Researcher: The target is an HNH endonuclease from a viral metagenome, or possibly one domain of it.

Target sequence: MNKQIEISGKRNIDKINKTRKPQRKVSENWKIDESLFTNKKQLELINKIYLEEEGEEELWVKREIKKKIYGYKNQDLTKKIINLNKLISLDQTVERLVESKLKCFYCKENCDLVYKDILAKKQWTLDRINNNEGHNYDNVVISCYECNIKRGDMNSERFKRGKEIKIVRKEF

Starting binder sequence: SALEKGWREAKELMKKYGLDTSVLDQDLDEISYEEAKMYLMEAMMEVIEYLHKKGENEALERAMEIYEEISDAIEEEEAAQ

The predicted pose of the binder on its target:
Amino acid sequence: MNKQIEISGKRNIDKINKTRKPQRKVSENWKIDESLFTNKKQLELINKIYLEEEGEEELWVKREIKKKIYGYKNQDLTKKIINLNKLISLDQTVERLVESKLKCFYCKENCDLVYKDILAKKQWTLDRINNNEGHNYDNVVISCYECNIKRGDMNSERFKRGKEIKIVRKEF
Amino acid sequence: SALEKGWREAKELMKKYGLDTSVLDQDLDEISYEEAKMYLMEAMMEVIEYLHKKGENEALERAMEIYEEISDAIEEEEAAQ
């Protein structure tokens, strides 16, 4: 017997998802040290994670990175663009975060590895260079959430060039 | 519910292939709906990646179909409410 629970429409779900403040639970543990939210500490953590050092903070942050990567994998599958041969791995993602020094590819501002708000503008993301492909290791750059959204479907190099032109004009 | 049905199916698949079921051993009543949805789809992706790595193409195709069926059932249930 196929029972379907009635939802009073798509709008209720969209309203919950869109109007819902991020739940407080980027961290389950009330003991998270506030120093974790500094760029200096986050750079130390990502390097330690890359070196496979164990520690309570390193393991927690690594788990949060893994969760975000699974979200990207799910997106690729749902959009029917998943490439299981090229899908970026956790190790590859950590390597990219280290290489980027947590700087956004576009605006060059610091990206947050640790953040409280699920929609934090400066949280790190994987931005797909070619939007017709998935989060493959050869198709992503580290970008802050704000730049990722603003670029949308715009060509990655064109968007990057636009940011660079603004910087040069201000110096003249 | 579509979530409960998918949860059982994903756990059975993980057991079948010897994958770690600890996340899906959690009590659904003790986690939020959105968290449960996330864990479920992550578990299905883990099954898919495992089967791909092992070259089990027939099982892989079936697992991807199951993933879509679960996702569609959840979406339909949410839209109906």

Modeller: All the structures and binding effects we discuss are computed predictions, not measurements.

Researcher: The first variant combines Glu49Gln, Glu77Phe, Glu78Leu and Ala80Glu. Binder Glu49, in helix 2, lies against target Lys73 and forms a salt bridge with it. The others, in helix 3, have no lasting hold on the target. Would you expect a stronger or weaker binder?

Modeller: Much weaker, with no reliable bound structure predicted. Neutral glutamine cannot keep the salt bridge, which may matter, but the edits come together and none can be singled out.

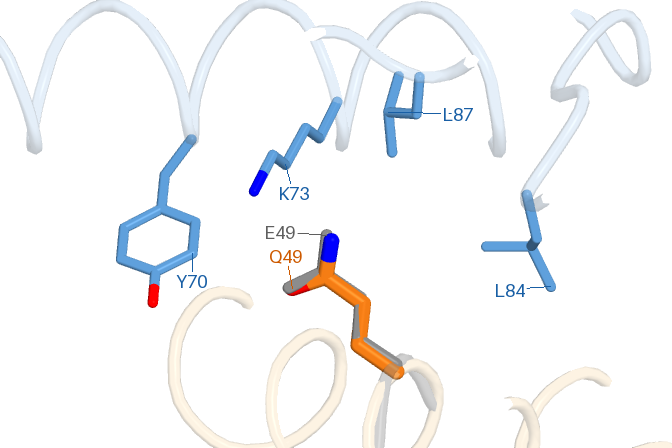
Glu49Gln is placed on the parent's pose near target Tyr70 and Lys73, with the old side chain gray, the new one orange and target residues blue. Throughout, dashed lines are the polar contacts of just the one model drawn; the text goes by what most predictions agree on, which may be fewer bonds.

Researcher: Take Glu34Ala, Met41Gln, Glu68Asn and Glu77Gln. Binder Met41 grazes target Asn74, Glu68 pairs with target Lys80, and the other two make no consistent contact. Is this variant predicted to bind less or more avidly than the parent sequence?

Modeller: Less avidly, and its placement is uncertain. It gives up a charge pair and a greasy side chain at once, and the predictions cannot divide the blame among the edits.

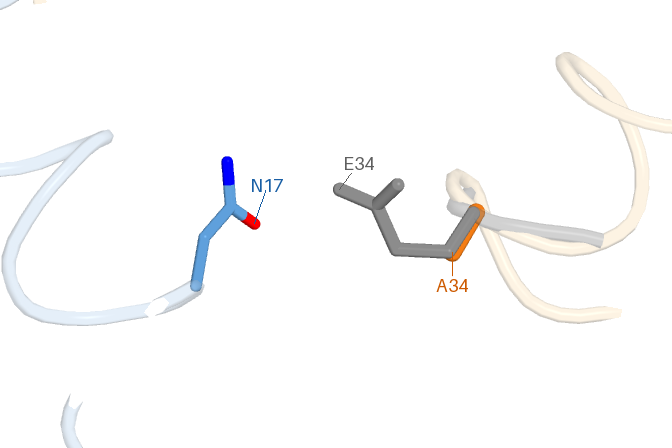
Glu34Ala is placed on the parent's pose, with target Asn17.

Researcher: Binder Met38, in helix 2, has no regular partner on the target. Does Met38Gln leave the predicted affinity intact?

Modeller: Predicted affinity actually increases. Gln38 rests against target Lys67, and the binder shifts so that its Tyr39 meets target Arg63, its Glu42 forms a salt bridge with that arginine, and its Met45 reaches target Tyr70. A polar amide plausibly suits this charged patch better than methionine, though the gain may come from the repositioning as a whole. Gln38 joins the parent sequence.

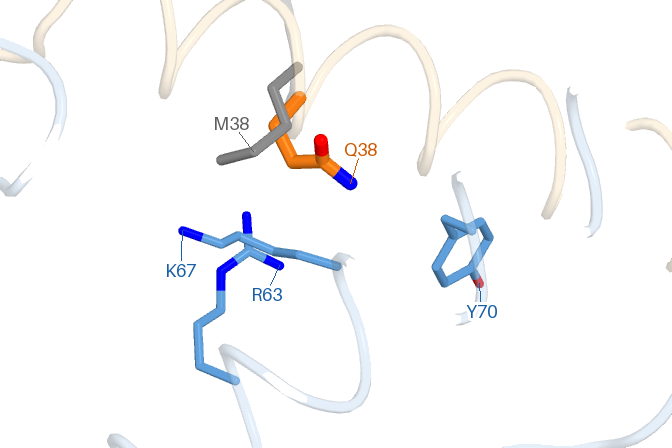
Met38Gln is shown with target Arg63, Lys67 and Tyr70.

Researcher: Binder Met45, also in helix 2, sits among target Tyr70, Lys73, Leu77 and Ile82. Does Met45Gln hurt binding in the model?

Modeller: Yes, modelled binding suffers badly, and no dependable complex emerges. Glutamine is about as long as methionine, so polarity is the likely problem. An amide among these largely nonpolar surfaces would give up water with little in return.

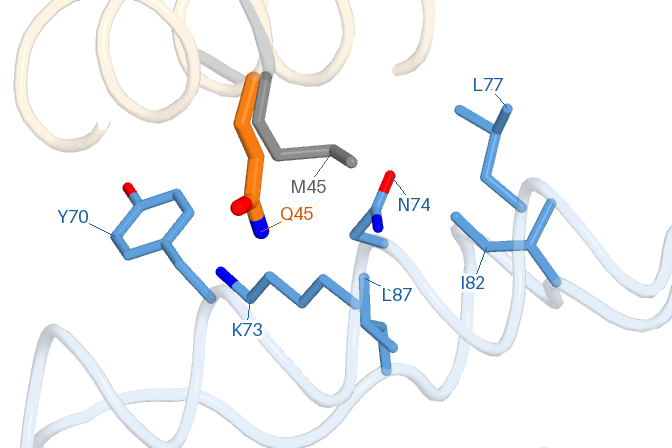
Met45Gln is placed on the parent's pose, with target Tyr70, Lys73, Leu77 and Ile82.

Researcher: Binder Glu42 pairs with target Arg63 and leans on target Tyr70. Is predicted binding diminished in the Glu42Trp variant?

Modeller: No, it is predicted to stay about the same. Trp42 spreads over target Arg63, Lys66, Lys67 and Tyr70. As the binder moves, its Met45 picks up target Asn74 and its Met64 leaves target Leu77. The broad ring seems to repay the lost salt bridge and no more, so the parent sequence keeps Glu42.

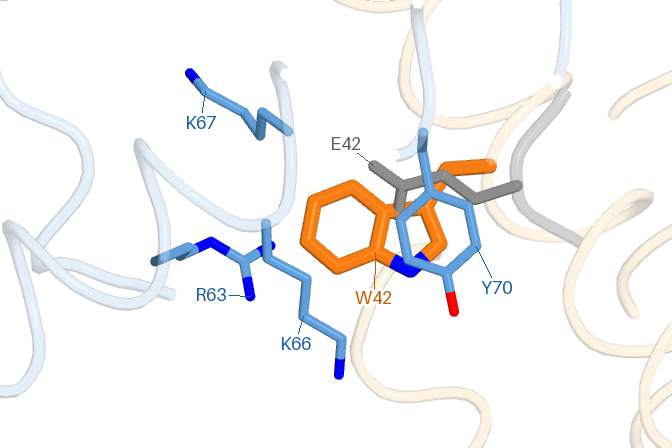
Glu42Trp is shown with target Arg63, Lys66, Lys67 and Tyr70.

Researcher: In helix 3, binder Tyr67 hydrogen-bonds to target Asn74 and presses against both it and Leu77. With Tyr67Leu, would you expect stronger or weaker binding?

Modeller: Weaker, by prediction. Leu67 keeps target Leu77 but loses Asn74, which binder Met41 now meets in a shifted pose. Leucine is shorter and has no hydroxyl, so lost reach and the lost hydrogen bond could both contribute.

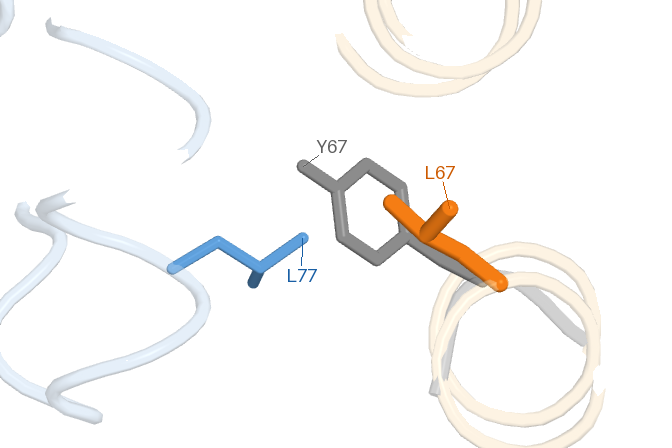
Tyr67Leu is shown with target Leu77, the old binder overlaid on the new pose.

Researcher: Binder Ile48, in helix 2, nestles against Leu84 in a target loop. Does the Ile48Trp variant bind less or more avidly in the prediction?

Modeller: Far less avidly, with no convincing bound arrangement. Tryptophan is still hydrophobic, so I suspect its bulk. Binder His52 and Leu60 also gather around that leucine and may leave little room.

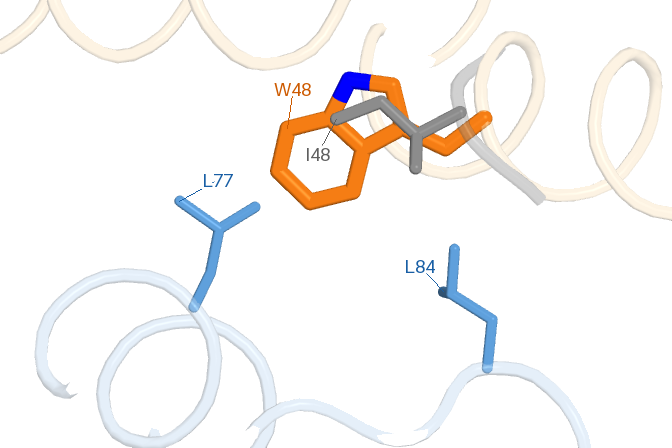
Ile48Trp is placed on the parent's pose, with target Leu77 and Leu84.

Researcher: Binder Glu46, within helix 2, makes a salt bridge to target Lys66. Does Glu46Pro preserve the computed affinity?

Modeller: No, computed affinity drops steeply and the binder finds no clear position. Besides removing the charge, proline lacks the backbone hydrogen that a helix needs for its hydrogen bonding. It probably distorts the helix carrying most of the interface.

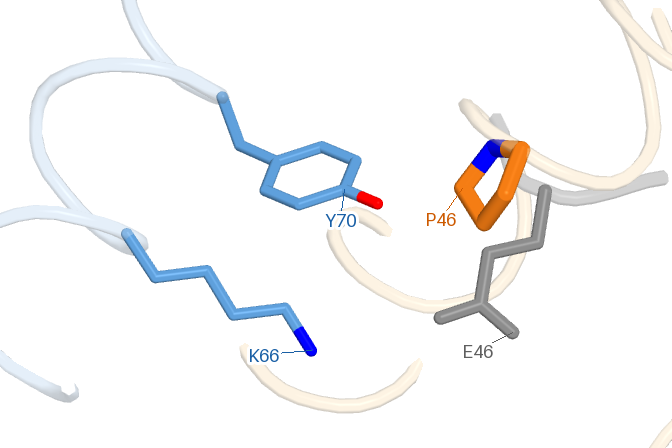
Glu46Pro is placed on the parent's pose, with target Lys66 and Tyr70.

Researcher: Return to binder Ile48 and its contact with target Leu84. Is Ile48Lys expected to hurt binding?

Modeller: Yes, the expected loss is severe, and the complex cannot be placed with confidence. Lysine likely brings a charge into a spot that favors nonpolar contact, on a target face already rich in positive residues.

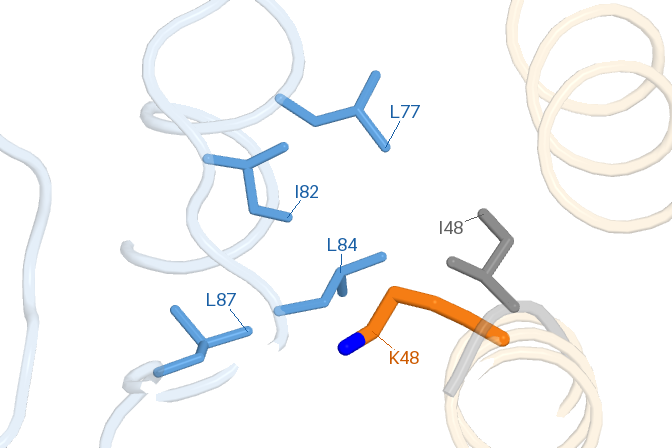
Ile48Lys is placed on the parent's pose, with target Leu77, Ile82, Leu84 and Leu87.

Researcher: Consider Tyr33Arg, Ile48Phe, His52Tyr and Leu60Met together. Binder Tyr33 makes no sustained contact. The other three all touch target Leu84, and His52 also hydrogen-bonds to target Asn85. Is predicted binding diminished?

Modeller: Yes, greatly, and no trustworthy pose is predicted. Larger rings may crowd the cluster around target Leu84, which would agree with the tryptophan result, but this variant isolates no single edit.

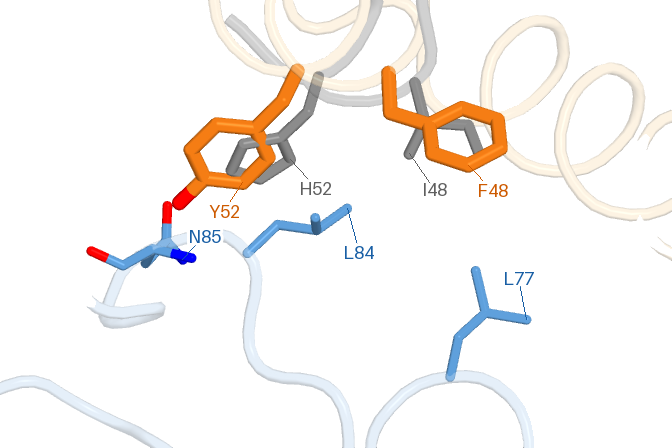
His52Tyr and Ile48Phe are placed on the parent's pose, with target Leu77, Leu84 and Asn85.

Researcher: What about Met45Phe, at the binder position surrounded by target Tyr70, Lys73, Leu77 and Ile82? Would you predict a stronger or weaker binder?

Modeller: A much stronger one, in the prediction. Phe45 keeps those neighbors and adds target Asn74. The pose adjusts, bringing binder Met41 against target Tyr70 and Asn74 while binder Met64 eases away from target Leu77. A rigid, nonpolar ring probably fills this site better than flexible methionine, consistent with the poor result for polar glutamine. The parent sequence now carries Gln38 and Phe45.

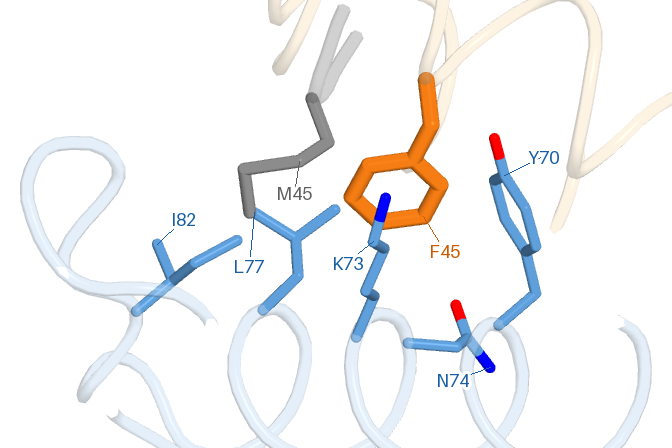
Met45Phe is shown with target Tyr70, Lys73, Asn74, Leu77 and Ile82.

Researcher: Binder Glu42 still pairs with target Arg63 and touches Tyr70. Is the Glu42Ile variant modelled as binding less or more avidly than this parent sequence?

Modeller: Less avidly. Ile42 contacts target Lys67 and Tyr70. With the accompanying shift, binder Tyr39 reaches target Lys67, Glu46 pairs with target Lys66, and Glu49 settles against target Lys73. In this setting those gains apparently fall short of replacing the salt bridge to Arg63, perhaps because isoleucine covers less surface than tryptophan.

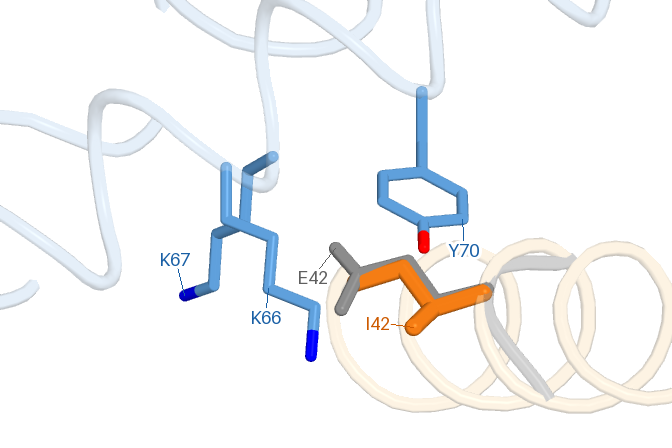
Glu42Ile is shown with target Lys66, Lys67 and Tyr70, the old binder overlaid on the new pose.

Researcher: Now take Glu30Ala, Tyr33Phe, Glu49Arg and Tyr67Phe. Binder Glu49 pairs with target Lys73, and Tyr67 touches target Leu77 and hydrogen-bonds to Asn74. The first two positions have no stable contacts. Does the predicted affinity stay intact?

Modeller: No, it is predicted to fall sharply, leaving no well-defined complex. Arginine would put a positive charge beside target Lys73, and phenylalanine cannot make the hydrogen bond to Asn74. Either could be costly, but their effects are not separated.

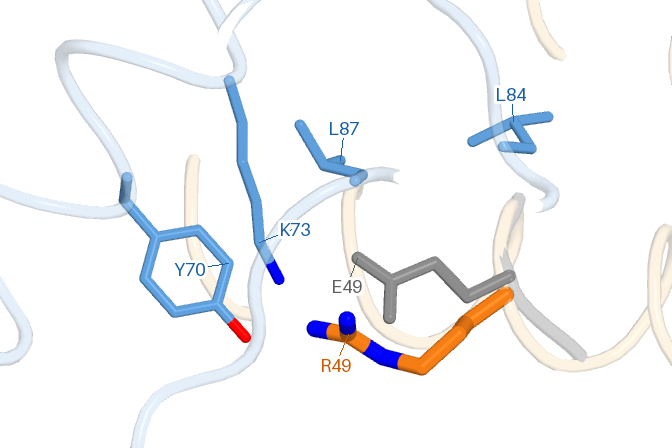
Glu49Arg is placed on the parent's pose, with target Tyr70, Lys73, Leu84 and Leu87.

Researcher: Another variant has Ser32Asn, Tyr39Leu, Glu49Gln and Glu75Leu. Binder Tyr39 lies against target Arg63 and Glu49 pairs with target Lys73, while Ser32 and Glu75 lack regular partners. Do these edits hurt computed binding?

Modeller: Yes, heavily, and the computed pose is unreliable. Every variant so far that replaces binder Glu49 fares much worse. That suggests its salt bridge matters, although other edits accompany it each time.

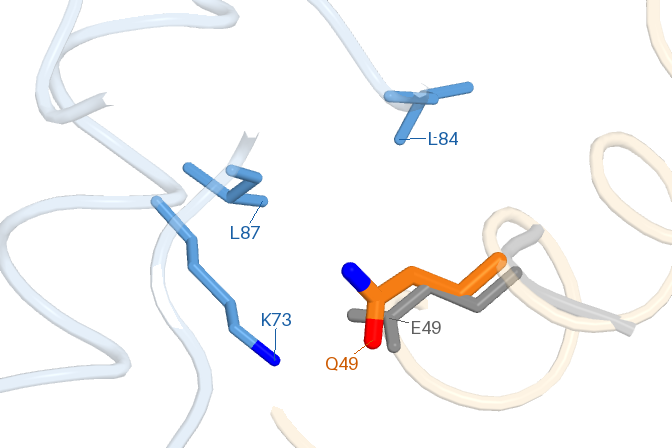
Glu49Gln is placed on the parent's pose, with target Lys73, Leu84 and Leu87.

Researcher: Binder Met41, in helix 2, rests on target Tyr70 and Asn74. Is modelled binding diminished with Met41Thr?

Modeller: Yes, modelled binding is diminished. Thr41 touches the same residues, but the binder shifts and its Gln38 loses target Lys67. The shorter side chain may alter how the helix sits, though the contacts at position 41 do not themselves explain the loss.

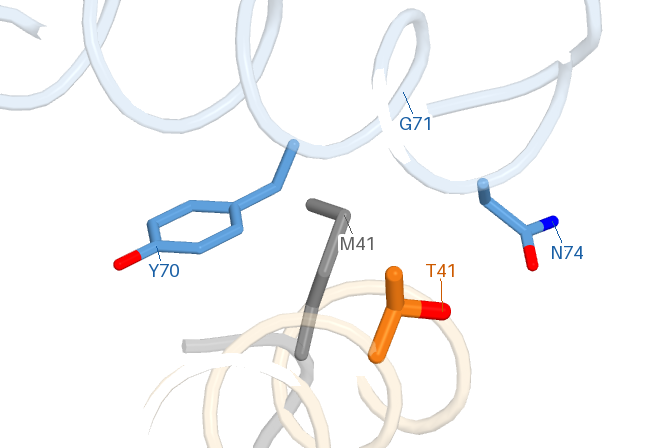
Met41Thr is shown with target Tyr70, Gly71 and Asn74.

Researcher: Suppose binder Ile48, against target Leu84, takes the edit Ile48Thr. Would the predicted binding be stronger or weaker?

Modeller: Much weaker. The binder is predicted to adopt a different pose, where Thr48 leaves target Leu84 and only brushes Tyr70. Threonine branches like isoleucine but is smaller and polar. Together with tryptophan and lysine, it suggests that this position needs both a particular size and a nonpolar surface.

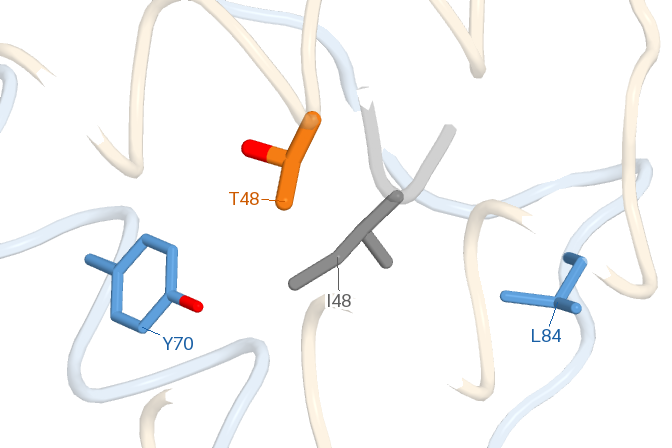
Ile48Thr is shown with target Tyr70 and Leu84.

Researcher: Take Glu9Ile, Met41Thr, Glu42Ile and Met64Leu together. Binder Glu9, in helix 1, has no lasting target contact. Met41 touches target Tyr70 and Asn74, Glu42 touches Tyr70 and pairs with target Arg63, and Met64, in helix 3, skims target Leu77 and Ile82. Do you expect this variant to bind less or more avidly?

Modeller: More avidly, according to the prediction. Ile9 stays out of the interface, Thr41 retains its neighbors, Ile42 meets target Lys66, Lys67 and Tyr70, and Leu64 sits against target Leu77. The shift brings binder Glu35 and Tyr39 onto target Lys67. It also puts Glu35 near the like-charged target Glu64 and breaks binder Glu68's salt bridge with target Lys80.

Met41Thr and Glu42Ile are each unfavorable alone, so their effects appear to depend on context. Firmer contact from Leu64 may help, but no edit can take the credit. All four enter the parent sequence.

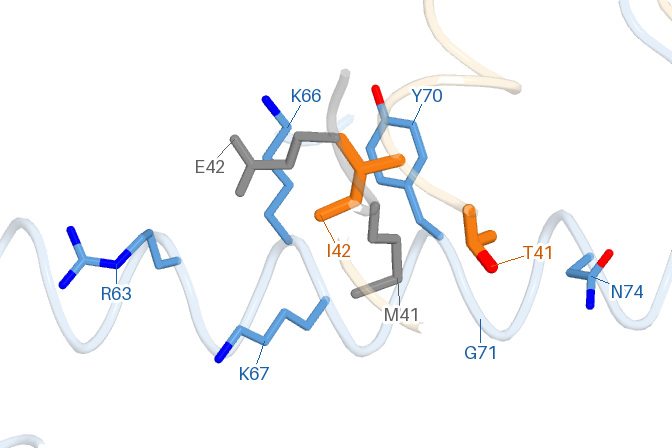
Glu42Ile and Met41Thr are shown with target Arg63, Lys66, Lys67, Tyr70 and Asn74.

Researcher: Binder Glu75, in helix 3, makes only glancing contact with target Arg11. Does Glu75Met leave the predicted affinity intact?

Modeller: Yes, predicted affinity is essentially unchanged. The pose shifts and Met75 finds no consistent partner, so this position seems to contribute little. The parent sequence keeps Glu75.

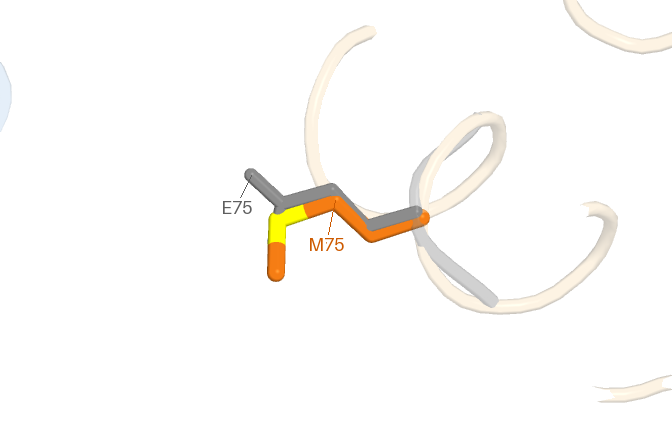
Glu75Met is shown with the old binder overlaid on the new pose and no target residue close enough to draw.

Researcher: Which design comes out best overall?

Modeller: The one carrying Glu9Ile, Met38Gln, Met41Thr, Glu42Ile, Met45Phe and Met64Leu. It is predicted to bind far better than the starting binder, with a confidently modelled interface.

Final binder sequence: SALEKGWRIAKELMKKYGLDTSVLDQDLDEISYEEAKQYLTIAMFEVIEYLHKKGENEALERALEIYEEISDAIEEEEAAQ

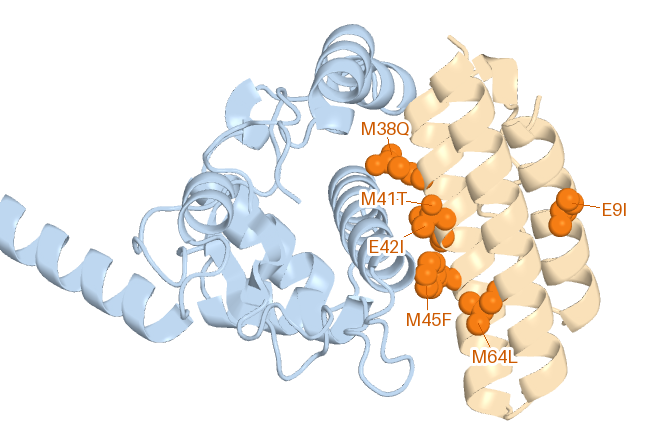
The whole final complex shows the target in pale blue and the binder in pale orange, with side chains that differ from the start as orange spheres.

Researcher: What does this target want from a binder?

Modeller: The predictions favor a closely fitted nonpolar center on binder helices 2 and 3. Position 45 does best with phenylalanine, set among target Tyr70, Lys73, Asn74, Leu77 and Ile82. Position 48 favors isoleucine against target Leu84, alongside binder Leu60 and His52, which also hydrogen-bonds to target Asn85. Binder Tyr67 supplies a ring and a hydroxyl for target Asn74, and joins Leu64 on target Leu77.

Around that center, they favor polar or acidic partners for the target's lysines: binder Gln38 and Glu35 at Lys67, Glu46 at Lys66 and Glu49 at Lys73, though the value of each salt bridge is not isolated. Thr41 and Ile42 are favored only within the combination that includes Ile9 and Leu64.

The predictions argue against glutamine at binder position 45, bulky, charged or small polar residues at 48, leucine at 67, proline within helix 2 and, more tentatively, giving up the negative charge at 49.